Single and combined changes in a nanobody against a DUF5753 domain-containing protein

The target is a DUF5753 domain-containing protein from Actinomycetes.

Target sequence: MQTGTDVPPQREIIGCTDALGRRRAFEVYLNEKGRVCFRTPPGESAQLDTFQLDELISHLTELRRYMQ

Starting nanobody, the first template, with residues numbered sequentially from 1 rather than by an antibody scheme: EVQLLESGGGLVQPGGSLRLSCAASGRSLRDLWPAWFRQAPGKERELVSEIYKLGDTNYADSVKGRFTISRDNSKNTLYLQMNSLKPEDTAVYYCNAVTVLGGRNADYWGQGTLVTVSS

Predicted starting complex, target first:
């Protein structure tokens, strides 16, 4: 949900690896209903190392500011 | 639509330095997870270095302390500064980036740039 006073953060990708060790990414964003959405690789795990976890936490913290 | 174009490869003596560049187009580096890979003759391609969104870096053990990955988001360009080069660093170096496009993972590679370390 958008009130017109602030611009939500851009859709971000977060780096991860799948269960086969391939470099992958997933999306994290706010939808039109003001919900945080994770769009992960289909049918695969998203495995994060410490740096990738910190990136996710940072982005989630920013998104939280725009949630109602 | 994402294109990666490497440059900066060449012939250098042991102990020398080279700086590789990878110019990205079609998408901002901020929306990509970039890395450098290399492939020596007769060997499997290996990860050399990667840089994370918040600026942390990762390096193959064989290049730690000698190579430095960096990026310049204003120029949409990834760099690899290679110092103290050794003959075993001879390889084709590839720029790689992964992202999500249309809800699917996308994996992009440049054409490669040859680095030869020889006296």
């Amino acid at each position: 949900m958008q009130t017109g006073t602030d611009v939500p953060p851009q859709r971000e990708i977060i780096g991860c690896t799948d269960a086969l060790g391939r470099r992958r990414a997933f999306e994290v964003y706010l939808n039109e209903k003001g919900r945080v959405c994770f769009r992960t690789p289909p049918g695969e795990s998203a495995q994060l190392d410490t740096f990738q976890l910190d990136e996710l936490i940072s982005h989630l913290t920013e998104l939280r500011r725009y949630m109602q | 639509e994402v294109q990666l174009l490497e440059s900066g490869g060449g012939l250098v003596q042991p102990g020398g330095s080279l700086r590789l560049s990878c110019a990205a187009s079609g998408r901002s580096l901020r929306d990509l997870w970039p890395a450098w890979f290399r492939q020596a003759p007769g060997k499997e391609r290996e990860l050399v270095s990667e840089i994370y969104k918040l600026g942390d870096t990762n390096y193959a053990d064989s290049v730690k302390g000698r190579f430095t990955i960096s990026r310049d988001n204003s120029k949409n360009t990834l760099y690899l500064q290679m110092n103290s080069l050794k003959p075993e660093d001879t390889a084709v170096y590839y720029c790689n980036a992964v992202t999500v496009l249309g809800g699917r993972n996308a994996d992009y590679w440049g054409q490669g740039t040859l680095v030869t370390v020889s006296s």

Every structure here, and every effect on binding, comes from a structure prediction model's assessment of the interface; nothing has been measured.

1. The first mutant carries N105I, in CDR3. It is expected to enhance affinity, and it becomes the template. N105 contacts the target's R24, and its side chain hydrogen-bonds to the backbone of the target's A25. I105 gives up that bond but touches R24, A25 and P41. A likely reason is that a nonpolar side chain suits A25 and P41 better than a polar amide does. Elsewhere, the binder's V100 loses its contact with the target's I13.

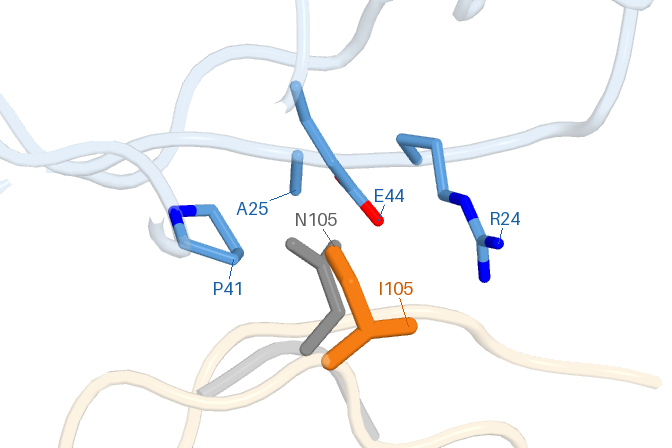
Close-up of N105I, with the old side chain in gray, the new one in orange and the target's R24, A25, P41 and E44 in blue. Only one of the repeated predictions is pictured each time, with dashes for its possible hydrogen bonds; the discussion ignores those that don't recur across predictions.

2. The next mutant tests L54N, in CDR2. It scores below the template, so L54 stays. L54 rests against the target's E55, whereas N54 makes only slight contact with it. Asparagine is shorter than leucine and probably offers less surface here. The binder's V100 also loses its contact with the target's F26.

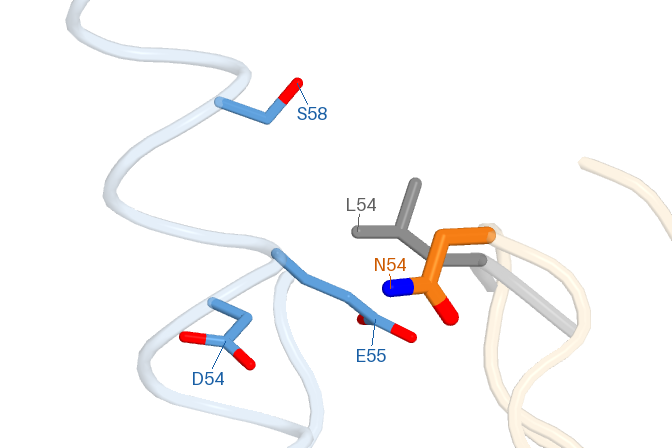
Close-up of L54N, with the target's D54, E55 and S58.

3. This mutant combines W33L in CDR1, L54Y in CDR2, and T99A + R104N in CDR3. The calculation strongly disfavors it, and the template is unchanged. In the template, W33 lies against the target's G15, C16, R23 and Q52, and its backbone hydrogen-bonds to R23. L54 meets E55, T99 lightly touches I13 and A25, and R104 has no lasting contact. The mutant's placement is too uncertain for new contacts to be read. Leucine lacks tryptophan's broad aromatic surface, which may matter, but the four changes cannot be separated.

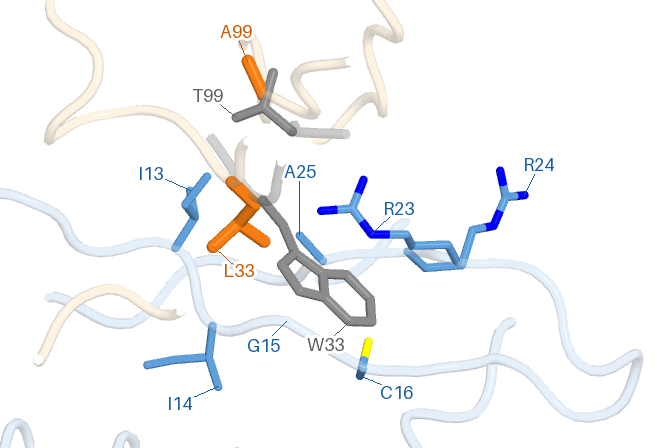
Close-up of W33L and T99A, with the target's I13, I14, G15, C16, R23, R24 and A25.

4. Here D31Y + A35Q in CDR1 join E50Q in CDR2 and I105Y in CDR3. The mutant ranks worse than the template, and none of the four is kept. D31 sits near the target's E12, which is also negative; Y31 removes that like charge and lightly touches Q10, R11, E12 and I13. Q35 gains a hydrogen bond to R23. Against this, Q50 loses E50's salt bridge with R23, and Y105 trades A25 for E44 while keeping R24 and P41. W33 also loses its backbone bond to R23 and its contact with Q52, while L54 gains S58. The lost charge pairing at R23 is a plausible contributor, though the group hides each change's share.

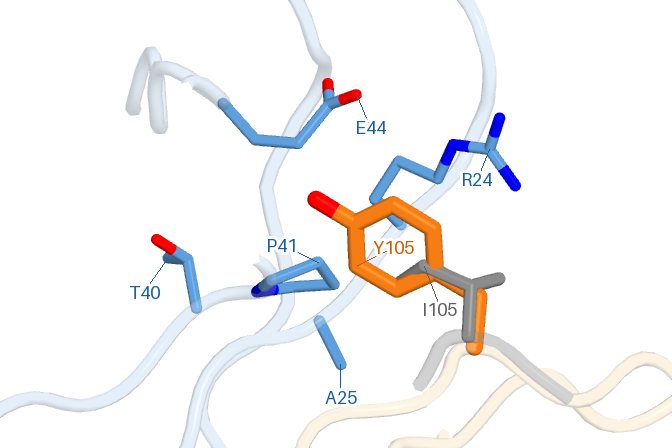
Close-up of I105Y, with the target's R24, A25, T40, P41 and E44.

5. W33G in CDR1, K53R in CDR2, and V98I + T99S in CDR3 are made together. The modelled interface deteriorates greatly, and the template carries on as before. K53 forms a salt bridge with the target's E12, and it also contacts E55 and hydrogen-bonds to it through its backbone. V98 covers R23 and R24. No dependable arrangement emerges for the mutant, so its contacts are unknown. Glycine has no side chain to replace W33's large contact surface, a possible cause that this combination cannot confirm.

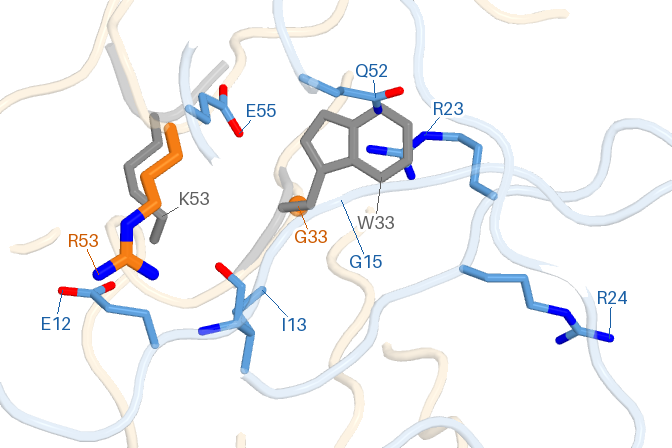
Close-up of W33G and K53R, laid onto the earlier design's pose, with the target's E12, I13, G15, R23, R24, Q52 and E55.

6. The following mutant has L32R + P34I in CDR1 and V100E + I105P in CDR3. It is expected to reduce affinity severely, and all four changes are dropped. In the template, L32 lightly touches the target's I13, the backbone of P34 hydrogen-bonds to R23, and V100 lies on A25, F26 and E27. Again the mutant's pose is unreliable. V100E would bring a negative charge towards the target's negative E27, which may repel it, but this trial cannot single out any one change.

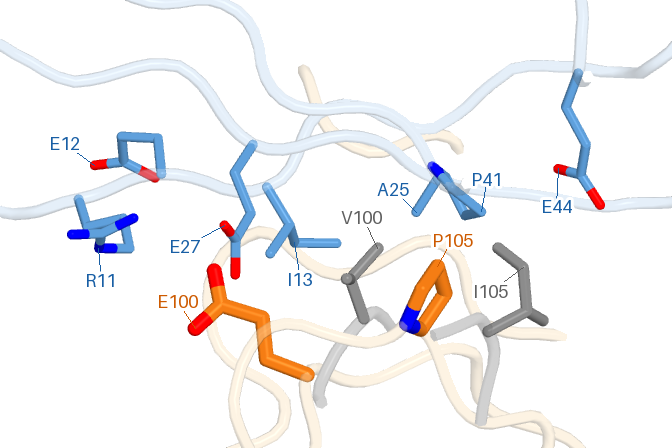
Close-up of V100E and I105P, laid onto the earlier design's pose, with the target's R11, E12, I13, A25, E27, P41 and E44.

7. G103L, in CDR3, is tried alone. It scores level with the template, which is left as it is. G103 only grazes the target's R39, P41 and P42. L103 makes a fuller contact with R39 but no longer reaches the two prolines. The gain and the loss may roughly cancel.

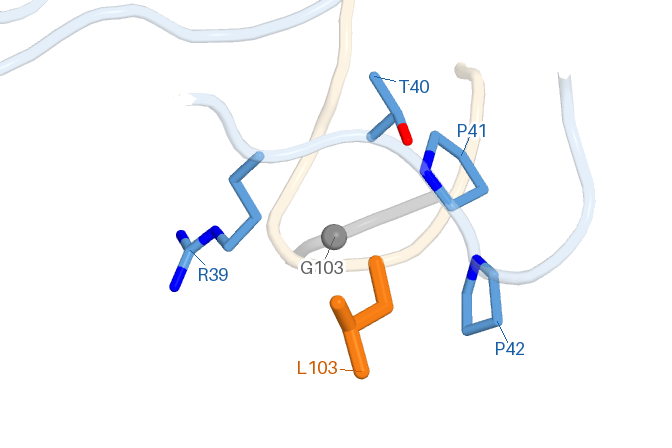
Close-up of G103L, with the target's R39, T40, P41 and P42.

8. V100N changes another CDR3 position. The mutant is disfavored by the calculation, and V100 is retained. N100 still touches the target's A25, F26 and E27, and its side chain adds hydrogen bonds to the backbones of A25 and R39. Yet I105 loses A25 and P41. The new bonds do not make up for this in the prediction, perhaps because a polar side chain is less at home beside A25 and F26.

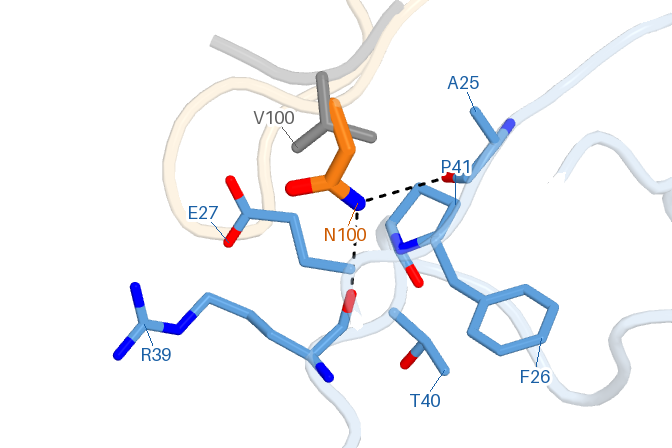
Close-up of V100N, with the target's A25, F26, E27, R39, T40 and P41.

9. L54G returns to the CDR2 position seen in trial 2. It ranks worse than the template, so leucine remains. G54 hydrogen-bonds to the target's E55 through its backbone, but the side-chain contact with E55 is gone. Like asparagine, glycine probably offers too little surface at this spot.

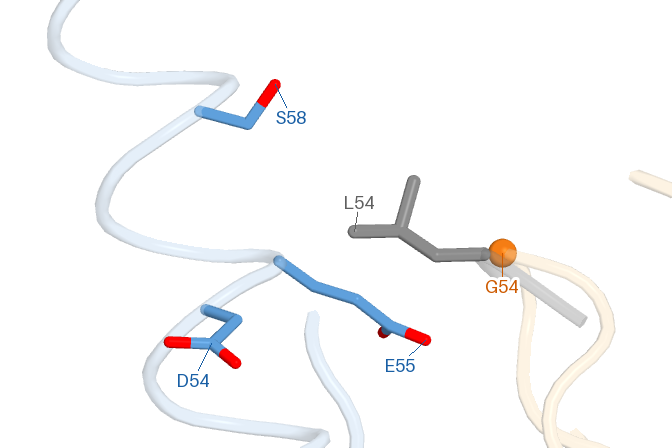
Close-up of L54G, with the target's D54, E55 and S58.

10. T99Y is the only change in this CDR3 mutant. The modelled interface becomes far worse, and T99 stays in the template. T99 brushes the target's I13 and A25, and no trustworthy pose shows what Y99 would do. Tyrosine is much larger than threonine, so crowding is a reasonable guess.

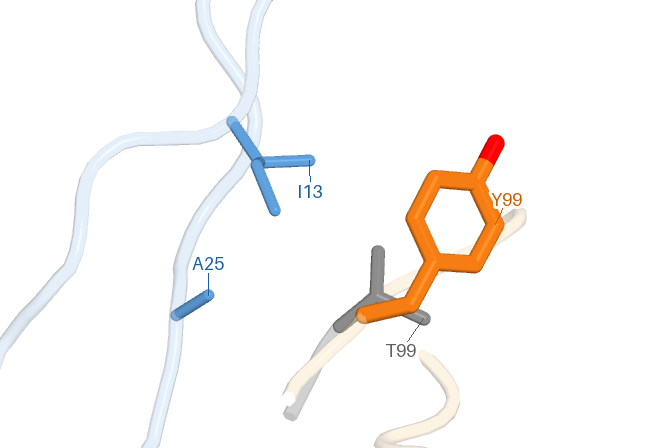
Close-up of T99Y, with the target's I13 and A25.

11. W33Q + A35Q in CDR1, K53H in CDR2 and T99I in CDR3 form the next mutant. It scores far below the template, and nothing is carried forward. The changes touch W33's contacts with the target's G15, C16, R23 and Q52, and K53's salt bridge with E12. The mutant's own contacts cannot be read with confidence. Glutamine lacks tryptophan's aromatic surface, which may hurt, but the blame cannot be divided among the four.

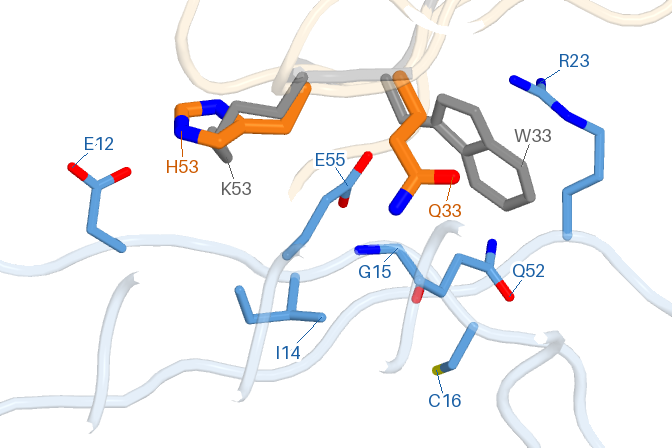
Close-up of W33Q and K53H, laid onto the earlier design's pose, with the target's E12, I14, G15, C16, R23, Q52 and E55.

12. This mutant combines L32I in CDR1, L54K + D56H in CDR2 and I105P in CDR3. It is favored by the calculation, and all four changes enter the template. K54 keeps the contact with the target's E55, adds a backbone hydrogen bond to it, and forms another hydrogen bond to S58. H56 stays on F51, I32 still lightly touches I13, and P105 keeps R24 and P41 but loses A25. W33 gives up Q52, and K53 no longer rests against E55. Lysine's positive charge opposite E55 is a likely help, but the gain belongs to the group.

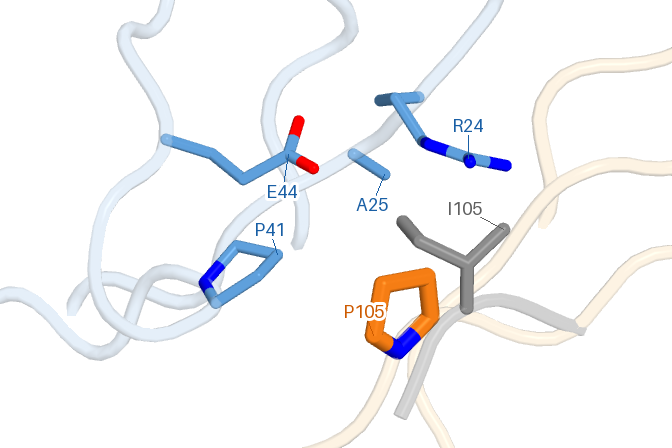
Close-up of I105P, with the target's R24, A25, P41 and E44.

13. I32L, in CDR1, restores the starting residue at that position. The mutant ranks better than the template and replaces it. Both side chains only lightly touch the target's I13, and no other contact changes, so the contacts do not explain the predicted gain.

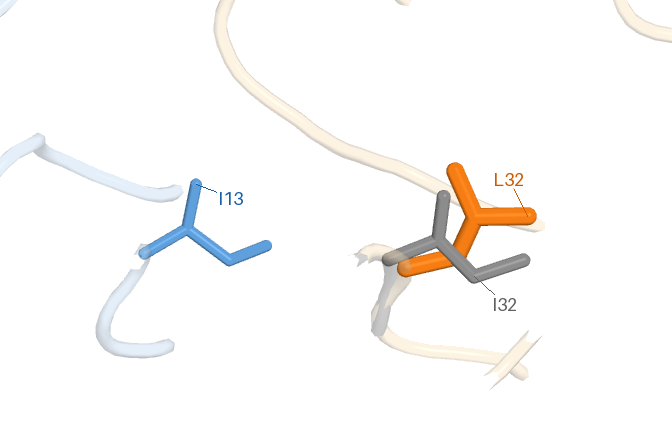
Close-up of I32L, with the target's I13.

14. Y52S alters CDR2. It is expected to reduce affinity sharply, and Y52 is kept. Y52 hydrogen-bonds to the target's D49 and lies against D49, F51 and Q52. S52 loses all of these and gains only a hydrogen bond to E55. Serine is probably too small to replace the tyrosine's aromatic surface.

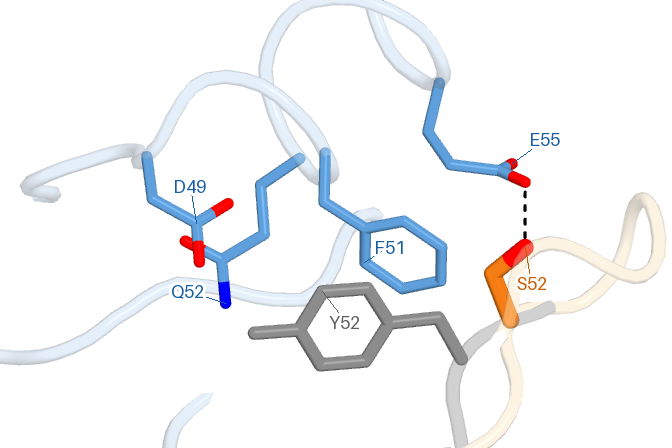
Close-up of Y52S, with the target's D49, F51, Q52 and E55.

15. H56N is the change here, also in CDR2. The mutant scores below the template, and H56 remains. Both residues contact the target's F51, and K53 even regains its contact with E55. Histidine's aromatic ring may simply be a better neighbor for the phenylalanine than asparagine's amide.

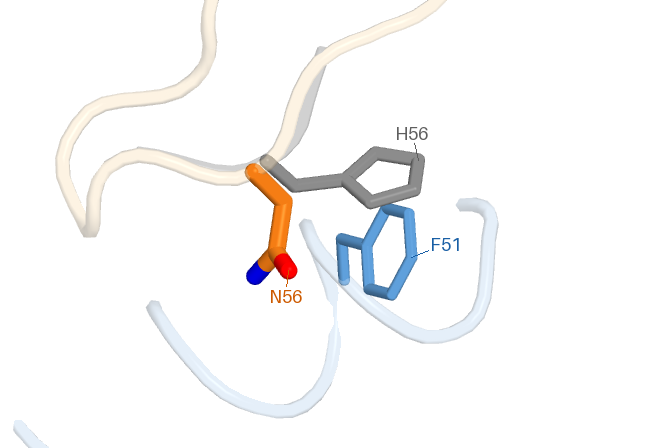
Close-up of H56N, with the target's F51.

16. K53Y + K54H in CDR2 are joined by N96H + L101F in CDR3. The mutant ranks much worse, and the template stands. At stake are K53's salt bridge with the target's E12, K54's bonds to E55 and S58, N96's hydrogen bond to R23, and L101's slight contact with E27. The model finds no convincing pose for the mutant. K53Y removes a positive charge facing E12, a plausible weakness, but the four effects remain entangled.

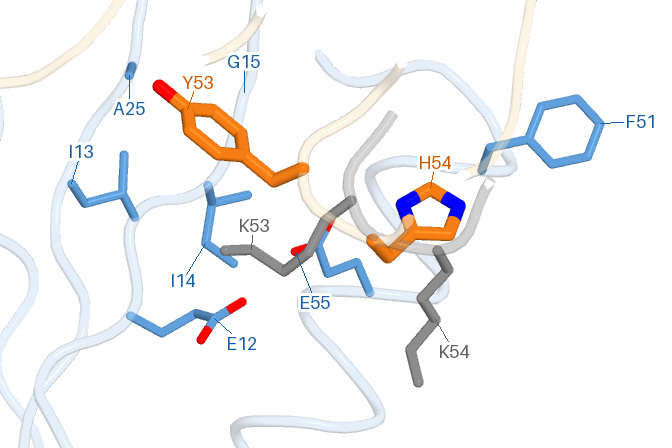
Close-up of K53Y and K54H, with the target's E12, I13, I14, G15, A25, F51 and E55.

17. P105N puts the starting residue back at this CDR3 position. The calculation strongly disfavors it, so P105 is retained. N105 keeps R24 and regains its side-chain hydrogen bond to the backbone of the target's A25, but it loses P41. The binder's G102 also loses its backbone hydrogen bond to R39. As in trial 1, a nonpolar residue seems to suit this patch better than asparagine.

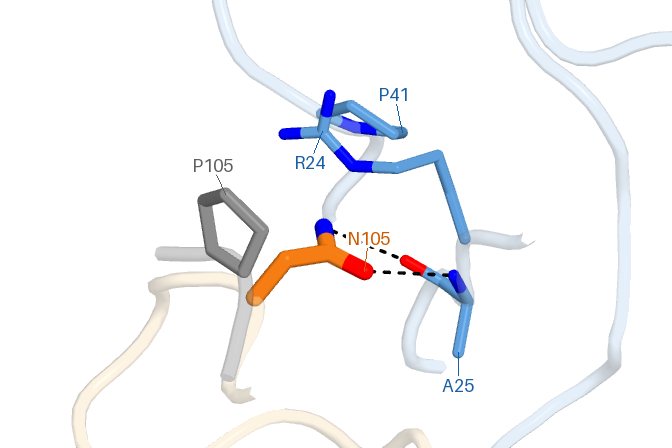
Close-up of P105N, with the target's R24, A25 and P41.

18. The last mutant carries K54P, in CDR2. The modelled interface deteriorates strongly, and K54 stays. P54 has no lasting contact with the target, so the bonds to E55 and S58 disappear. K53 touches E55 again but loses its backbone bond to it, and W33 loses C16. Proline lacks lysine's charge, which probably matters beside the acidic E55.

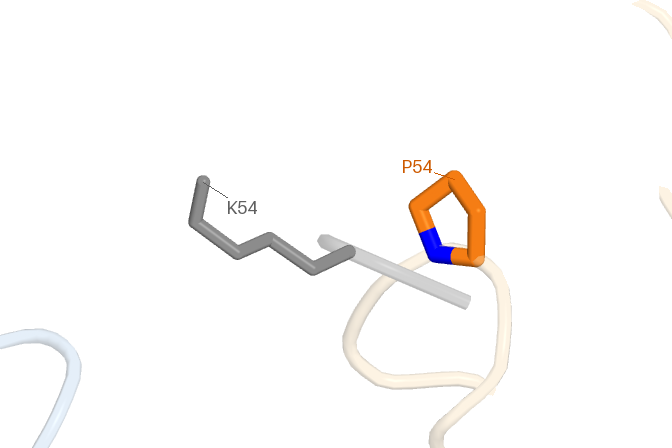
Close-up of K54P, with the old binder laid onto the new pose and no target residue close enough to be drawn.

The best design overall is the mutant from trial 13. It differs from the start by L54K + D56H + N105P and is predicted to bind far better, though confidence in its modelled interface is only moderate.

Final nanobody: EVQLLESGGGLVQPGGSLRLSCAASGRSLRDLWPAWFRQAPGKERELVSEIYKKGHTNYADSVKGRFTISRDNSKNTLYLQMNSLKPEDTAVYYCNAVTVLGGRPADYWGQGTLVTVSS

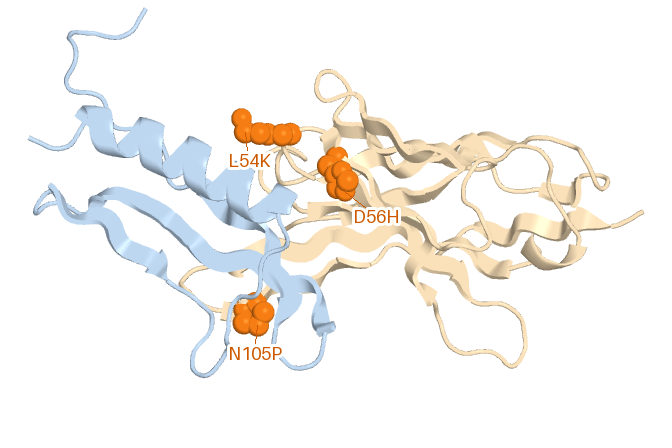
The whole final complex, with the target in pale blue, the binder in pale orange and the side chains that differ from the start as orange spheres.

What the predictions favor against this target begins with its R23. The binder's W33, E50 and N96 all engage it, as E50's negative charge and W33's broad aromatic surface would suggest. Groups that replace these residues all lose, but none of the three is tested alone, so keeping them is a cautious choice.

In CDR2, the acidic E12 and E55 favor positive charge. K53 pairs with E12, and K54 reaches E55 and S58. At position 54, proline loses to lysine, while asparagine and glycine lose to leucine; lysine's advantage over leucine appears only within a group. Position 52 wants a tyrosine for D49 and F51, and serine is a poor substitute. Position 56, also facing F51, prefers histidine to asparagine.

In CDR3, position 100 should stay nonpolar against A25 and F26, since asparagine lowers the predicted affinity. Position 105 also wants a nonpolar residue near R24 and P41: isoleucine and proline each beat asparagine, though they are never compared directly. Threonine is the safe choice at position 99, where tyrosine fares very badly and the other substitutions fail only in groups. Position 103 tolerates leucine without benefit. In CDR1, leucine is preferred to isoleucine at position 32, for reasons the contacts do not reveal.